# A nanobody against a Prosthecobacter acyl carrier protein

Target, the acyl carrier protein: MSDTLNSVVAIIREAVPGAEINPEADGDRSFKELGIDSLDKMSLLLGIQEKWNLEFTEQEIAELNSINDICRKVG

Starting nanobody: QVQLQESGGGLVQAGGSLRLSCAASGNIRSLKAVGWYRQAPGKEREFVAAIYRPTIAFYADSVKGRFTISRDNAKNTVYLQMNSLKPEDTAVYYCASIKKDYWGQGTQVTVSS

Folding the sequences together gives this model.
Amino acid sequence: MSDTLNSVVAIIREAVPGAEINPEADGDRSFKELGIDSLDKMSLLLGIQEKWNLEFTEQEIAELNSINDICRKVG
Amino acid sequence: QVQLQESGGGLVQAGGSLRLSCAASGNIRSLKAVGWYRQAPGKEREFVAAIYRPTIAFYADSVKGRFTISRDNAKNTVYLQMNSLKPEDTAVYYCASIKKDYWGQGTQVTVSS
């Protein structure tokens, strides 16, 4: 598991403590399929922005819908 | 430390409208996002709507086109305008802060057929 994937998953687990994530199986599953609702998504994206010193646009937020989407964006 | 208080619930006929309020207290300069959730008797709590920053809103599919979330920063209040209400919208409605660390106590919405 790459350093980027590890970091993204760690941020998601911190932001959404109840999320059940298998990084090897769930990378392309949508956040909605994983039970991560829109408020949860905003929480985890704040963590991503802080880690990588980024600020996502509204369009970027709309396009970031899976773990792998985030990894491609920051990686 | 944020305290959230819902209001605006009540009994309304199907097709009617209600406006819920979620007032935030405490000295928090940037409440980044607020969400609305609802729980009907015997069902799990479900996501309804969220507002992120002043203008970015998200909605559950079941309420799109009928509900509008908005924010009044001067009053430190988030609103949920509910139009075209259906009996299946009957639930206790809760607001929650972005991390879900703070929840209001809920306001009952009952939609009669």

The site is mostly helical. The target's L39, M42, L46 and I61 form a nonpolar patch, with acidic D37 and D40 on one side and E55 and E58 on the other. The nanobody covers it with its CDR loops and the framework residues Y37 and F47.

All structures and outcomes here come from computation, not experiment. Each chain is numbered sequentially, without an antibody numbering scheme. Every variant is built on, and compared with, the working design, meaning the best one so far.

## CDR1 and the CDR3 lysine

The nanobody carrying V34D and K100L is predicted to bind far less well than the starting design. V34 in CDR1 only grazes the target's L39, while K100 in CDR3 forms salt bridges with the target's D37 and D40. Leucine cannot make those bridges, and aspartate puts a charge where a valine probably supports the fold. The variant has no reliable pose, and either mutation could be responsible.

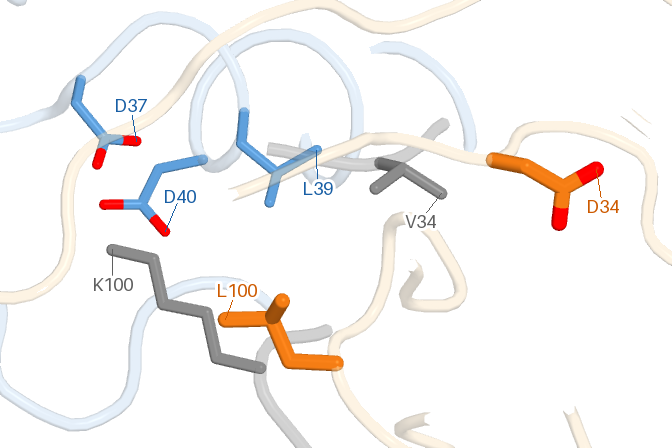
K100L and V34D near the target's D37, L39 and D40, with old side chains gray, new ones orange and target residues blue. In every panel, a dashed line is a polar contact in that particular model; some don't hold up in repeat predictions, and the text doesn't count them.

Predicted affinity after G35F drops sharply. G35 in CDR1 lies just within reach of the target's L39, and with phenylalanine there the complex cannot be placed with confidence. The likely reason is that the ring fills space the target needs.

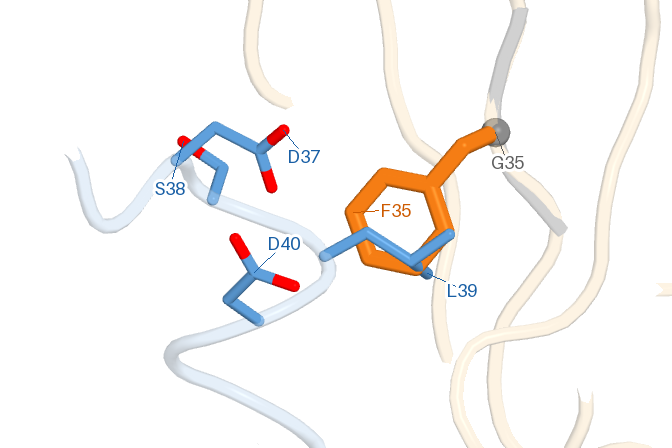
G35F overlaid on the earlier pose, with the target's D37, S38, L39 and D40.

In the R29S variant, modelled recognition of the target is about the same. Neither arginine nor serine at this CDR1 position holds a steady contact in this setting. The binder's Y52 loses its packing against the target's L46, at no evident cost. The starting sequence remains the working design.

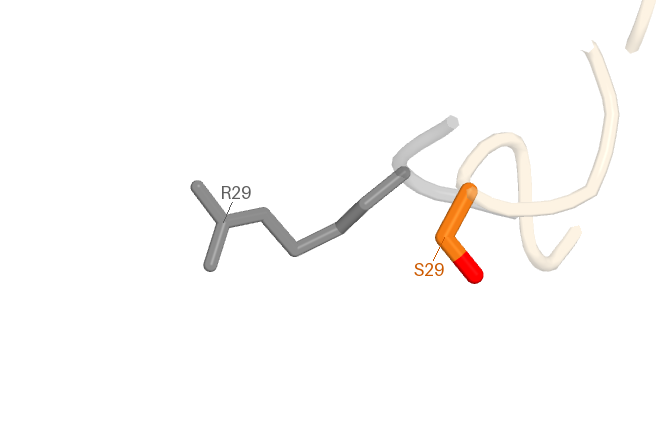
R29S, with no target residue close enough to draw.

## The CDR2 face and its CDR3 neighbors

The F58Y, K100H mutant looks like a large step backward in predicted binding. F58 in CDR2 rests on the target's S38 and M42, and tyrosine adds a hydroxyl to that ring. Histidine is shorter than lysine and mostly uncharged, so it is a poor partner for the target's D37 and D40. No dependable pose emerges, and the two effects cannot be separated.

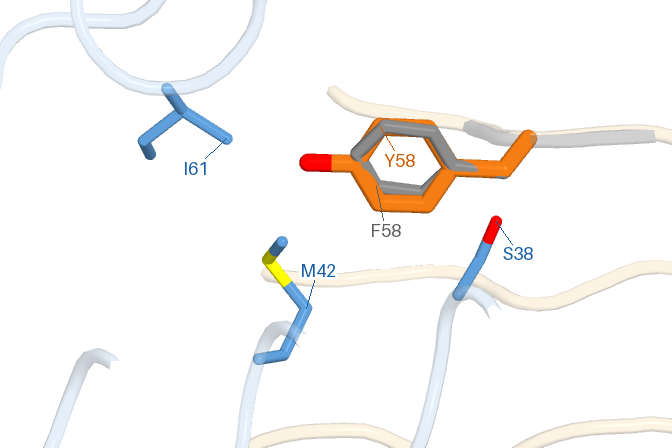
F58Y overlaid on the earlier pose, with the target's S38, M42 and I61.

What A50Y does to predicted binding is reduce it greatly. The methyl group of A50 in CDR2 sits against the target's L39, and the tyrosine variant finds no convincing pose. As at binder position 35, there seems to be no room for a ring.

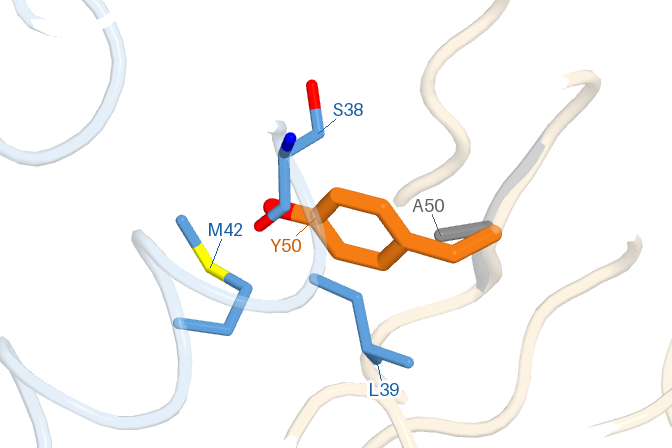
A50Y overlaid on the earlier pose, with the target's S38, L39 and M42.

The nanobody carrying Y52F and I98V is predicted to outperform the working design. F52 in CDR2 keeps the tyrosine's contacts with the target's M42, L46 and I61, without bringing a hydroxyl to that nonpolar patch. V98 in CDR3 still touches the target's S43 and L46 but gives up the isoleucine's contacts with L39 and M42.

Elsewhere, the binder's K99 gains a salt bridge to the target's E14 and packing on A15, and the binder's R53 now lies against the target's E55. A salt bridge from the binder's D61 to the target's K32 is lost. The interface may have settled a little differently, though neither mutation can be credited alone. Both are carried into the working design.

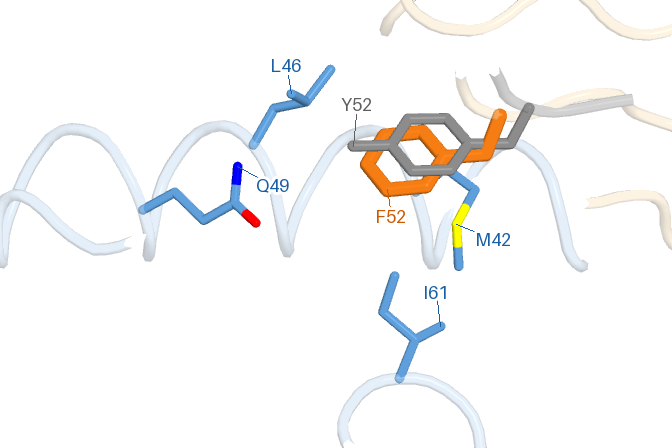
Y52F among the target's M42, L46, Q49 and I61.

Computed affinity after F52L and K99Y is much lower. L52 still reaches the target's M42 and L46, but not I61. Y99 lies on the target's S43 and L46, giving up the lysine's salt bridge to E14, contact with A15 and backbone hydrogen bond to S43. The binder's R53 also loses hydrogen bonds to the target's Q49 and F56 backbone. Both sides of the interface lose contacts, so the cost may be shared.

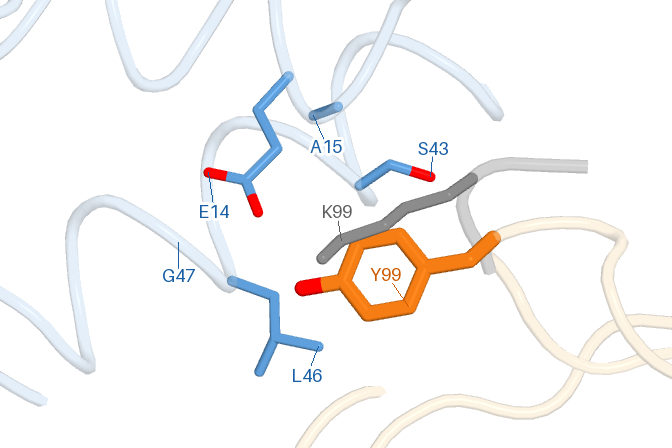
K99Y with the target's E14, A15, S43, L46 and G47.

In the K100R variant, predicted recognition is far poorer. Arginine keeps the positive charge that pairs with the target's D37 and D40, yet no reliable pose results. This mutation stands alone, so charge is evidently not enough. The compact amino group of lysine may fit between the two aspartates where a broad guanidinium does not.

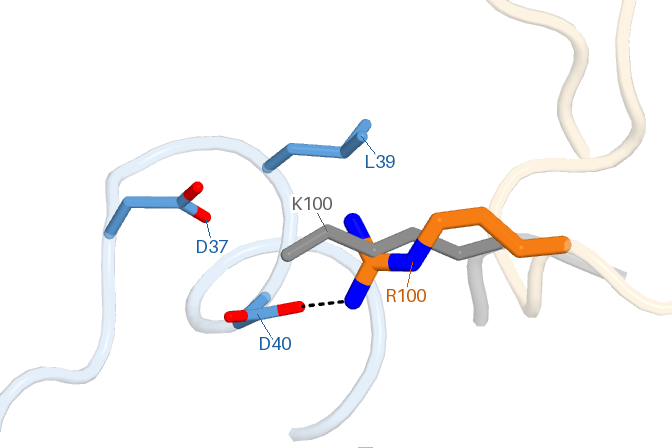
K100R beside the target's D37, L39 and D40.

The F58D mutant looks like a large improvement in predicted binding. Phenylalanine lies against the target's S38 and M42. Aspartate lets go of M42, stays on S38 and adds a hydrogen bond to it. The binder's A33 and A50 now pack against the target's M42, and the binder's R29 reaches L46. A plausible reading is that the serine prefers a polar partner, and that removing the ring lets the nanobody seat more closely. F58D joins the working design.

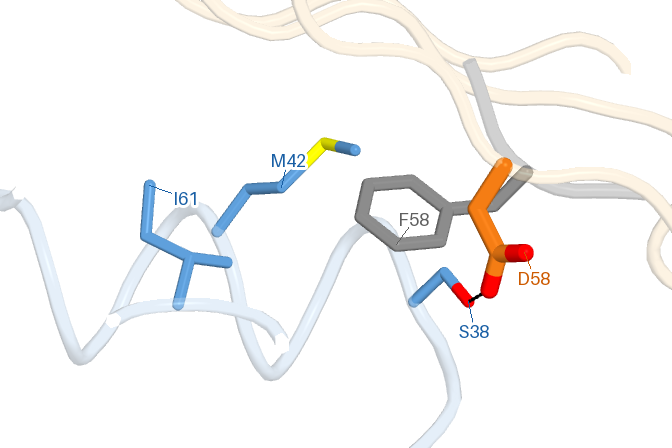
F58D with the target's S38, M42 and I61.

What F52T does to modelled binding is weaken it severely. Phenylalanine spans the target's M42, L46 and I61, whereas threonine touches only M42. The binder's R29, which in the working design lies on the target's L46 and forms a salt bridge with E50, loses both partners. Together with the leucine variant, this suggests that position 52 needs a ring's reach to cover the patch.

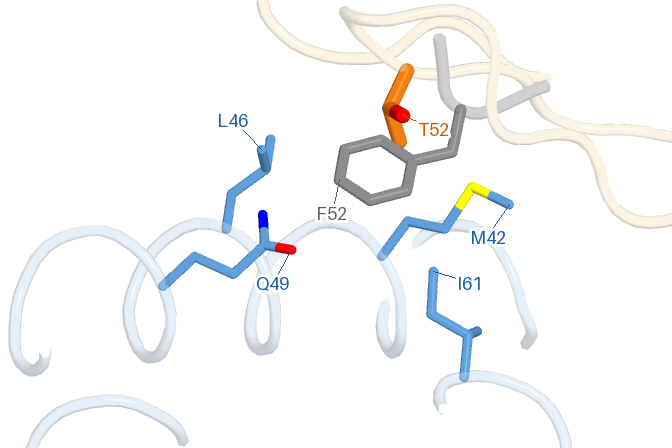
F52T with the target's M42, L46, Q49 and I61.

## Around the base of CDR3

The nanobody carrying A96G is predicted to fall far short of the working design. Alanine and glycine both only brush the target's L39, so the local contact does not explain the result. Farther off, the binder's V98 and R29 lose packing on the target's L46, and R29 also loses packing on E50. Glycine may loosen the base of CDR3.

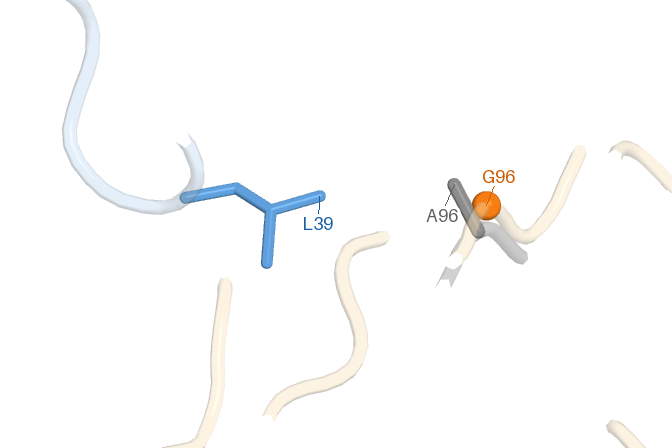
A96G near the target's L39.

Predicted affinity after G35I and K100Q is greatly reduced. Isoleucine adds branched bulk next to the target's L39. Neutral glutamine replaces a lysine that now rests on L39 as well as bridging the target's D37 and D40. The pose becomes uncertain. Each position has already fared badly when mutated alone, so both may contribute.

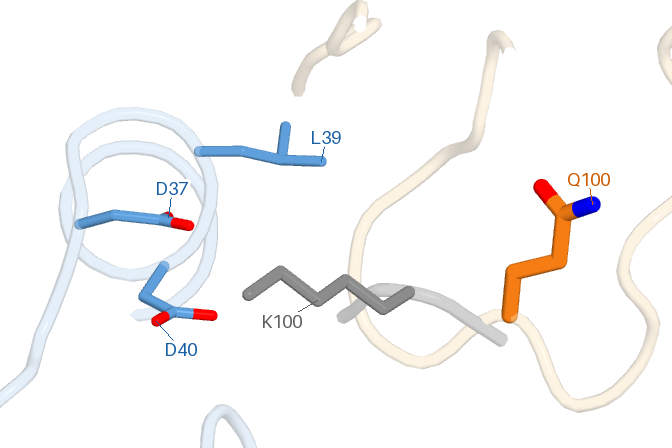
K100Q overlaid on the earlier pose, with the target's D37, L39 and D40.

In the S97L variant, computed recognition is poorer. Serine and leucine at this CDR3 position both have only marginal contact with the target's L39, so the added bulk brings no new packing. The binder's R29 loses its hold on the target's L46 and E50, salt bridge included, which points to an indirect effect on the loops.

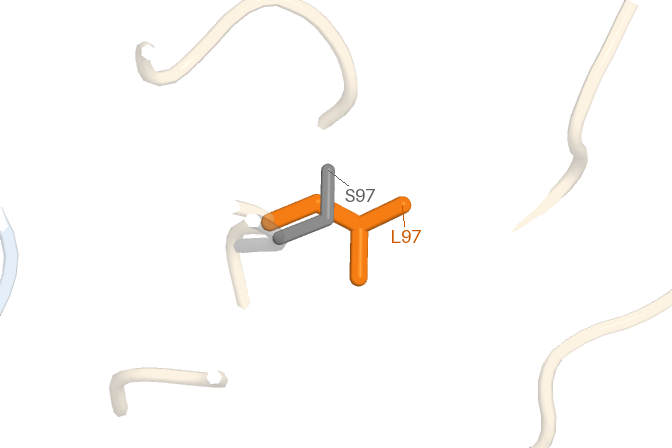
S97L, with no target residue near enough to draw.

## The rim and the central pocket

The I51M, K99W mutant looks like a step backward in predicted binding. Position 51 in CDR2 hardly meets the target's M42 with either side chain. W99 packs on the target's A15, S43 and L46 and keeps the backbone hydrogen bond to S43, but the salt bridge to E14 is gone. The binder's T55 gains a hydrogen bond to the target's E58, while its R29 and V98 come off L46. The ring may be competing for that leucine, although I51M could also play a part.

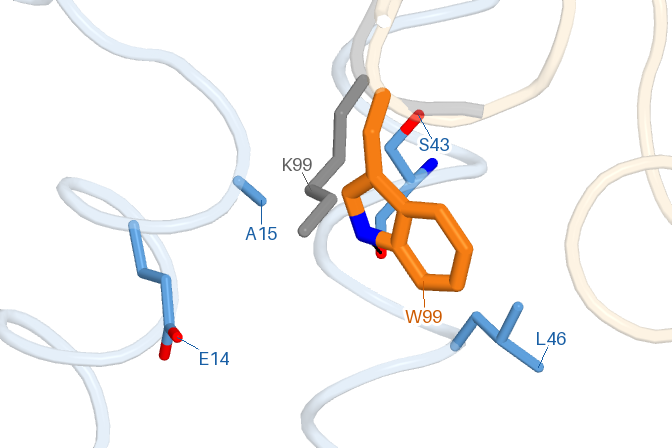
K99W with the target's E14, A15, S43 and L46.

What D58L and K99Y together do to expected binding is lower it sharply. L58 touches the target's S38 and M42, as the original phenylalanine did, and cannot hydrogen bond to the serine. Y99 moves onto the target's L46 and G47, leaving E14, A15 and S43. Both mutations trade polar interactions for nonpolar contact, and their shares of the loss are unknown.

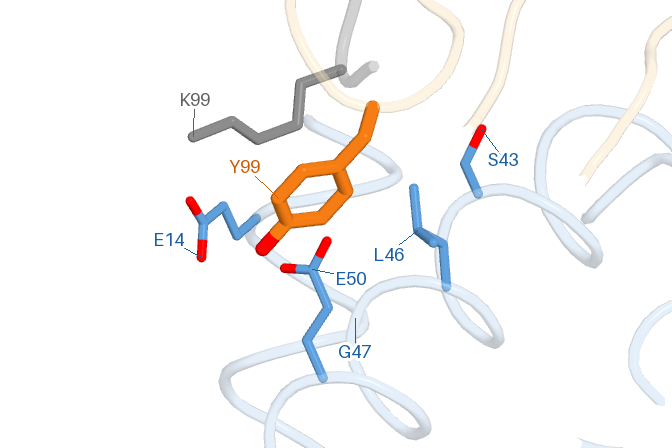
K99Y, with the earlier binder overlaid on the new pose and the target's E14, S43, L46, G47 and E50 drawn.

The nanobody carrying A33P and G35L is predicted to bind much less well than the working design. A33 in CDR1 packs against the target's M42, and proline there could distort the backbone. Leucine at position 35 probably crowds the target's L39, like the other large residues tried there. No trustworthy pose is found, and neither mutation is isolated.

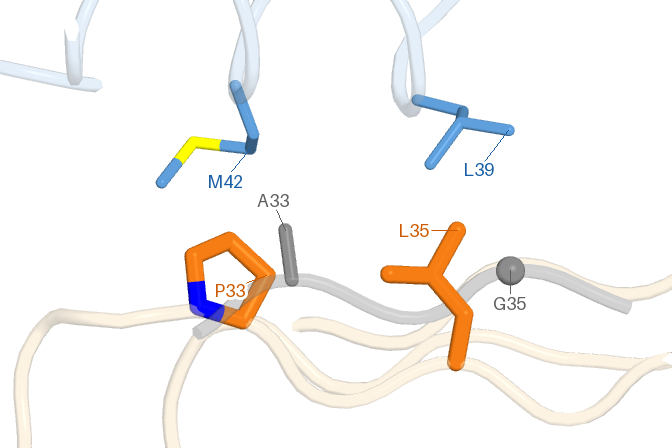
A33P and G35L with the target's L39 and M42.

## What this target wants from a binder

The best design carries Y52F, I98V and F58D. It has a confidently modelled interface and is predicted to bind far better than the start.

Its sequence: QVQLQESGGGLVQAGGSLRLSCAASGNIRSLKAVGWYRQAPGKEREFVAAIFRPTIADYADSVKGRFTISRDNAKNTVYLQMNSLKPEDTAVYYCASVKKDYWGQGTQVTVSS

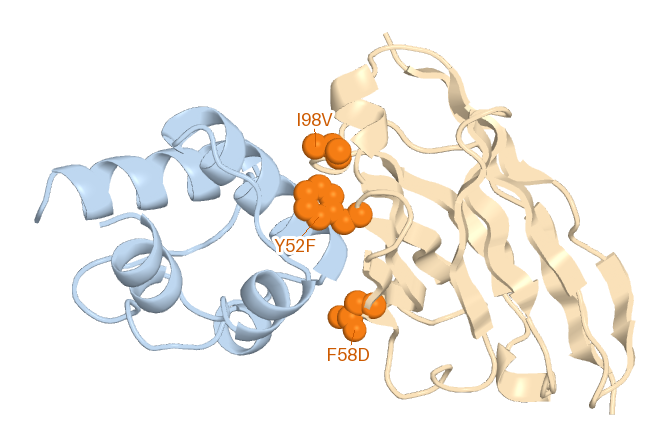
The whole final complex, with the target pale blue, the nanobody pale orange and side chains that differ from the start as orange spheres.

The predictions favor a nonpolar center surrounded by specific polar contacts. At the center, binder position 52 does best with an aromatic ring spanning the target's M42, L46 and I61. Phenylalanine there is favored in combination with V98, which lies on the target's S43 and L46. Small residues at binder positions 35 and 50 appear to leave room for the target's L39, and the alanines at 33 and 50 meet its M42.

Around that center, the predictions favor aspartate at binder position 58, hydrogen bonded to the target's S38. They favor lysine at 100 for the target's D37 and D40, where even arginine fails to substitute. K99 facing the target's E14 also looks worth keeping, though it is never mutated alone. The binder's R29 pairs with the target's E50 in the best design, but it is dispensable in the starting one. The binder's Y37, F47 and R53 contact the target's D37, S38 and E55 respectively, and remain untested.

The changes to avoid, on these predictions, are bulk at binder positions 35 and 50, shorter side chains at 52, any of the tested replacements for K100, and probably aromatics at 99. A96 and S97 are also best left alone, since mutating them lowers predicted binding even though they scarcely touch the target.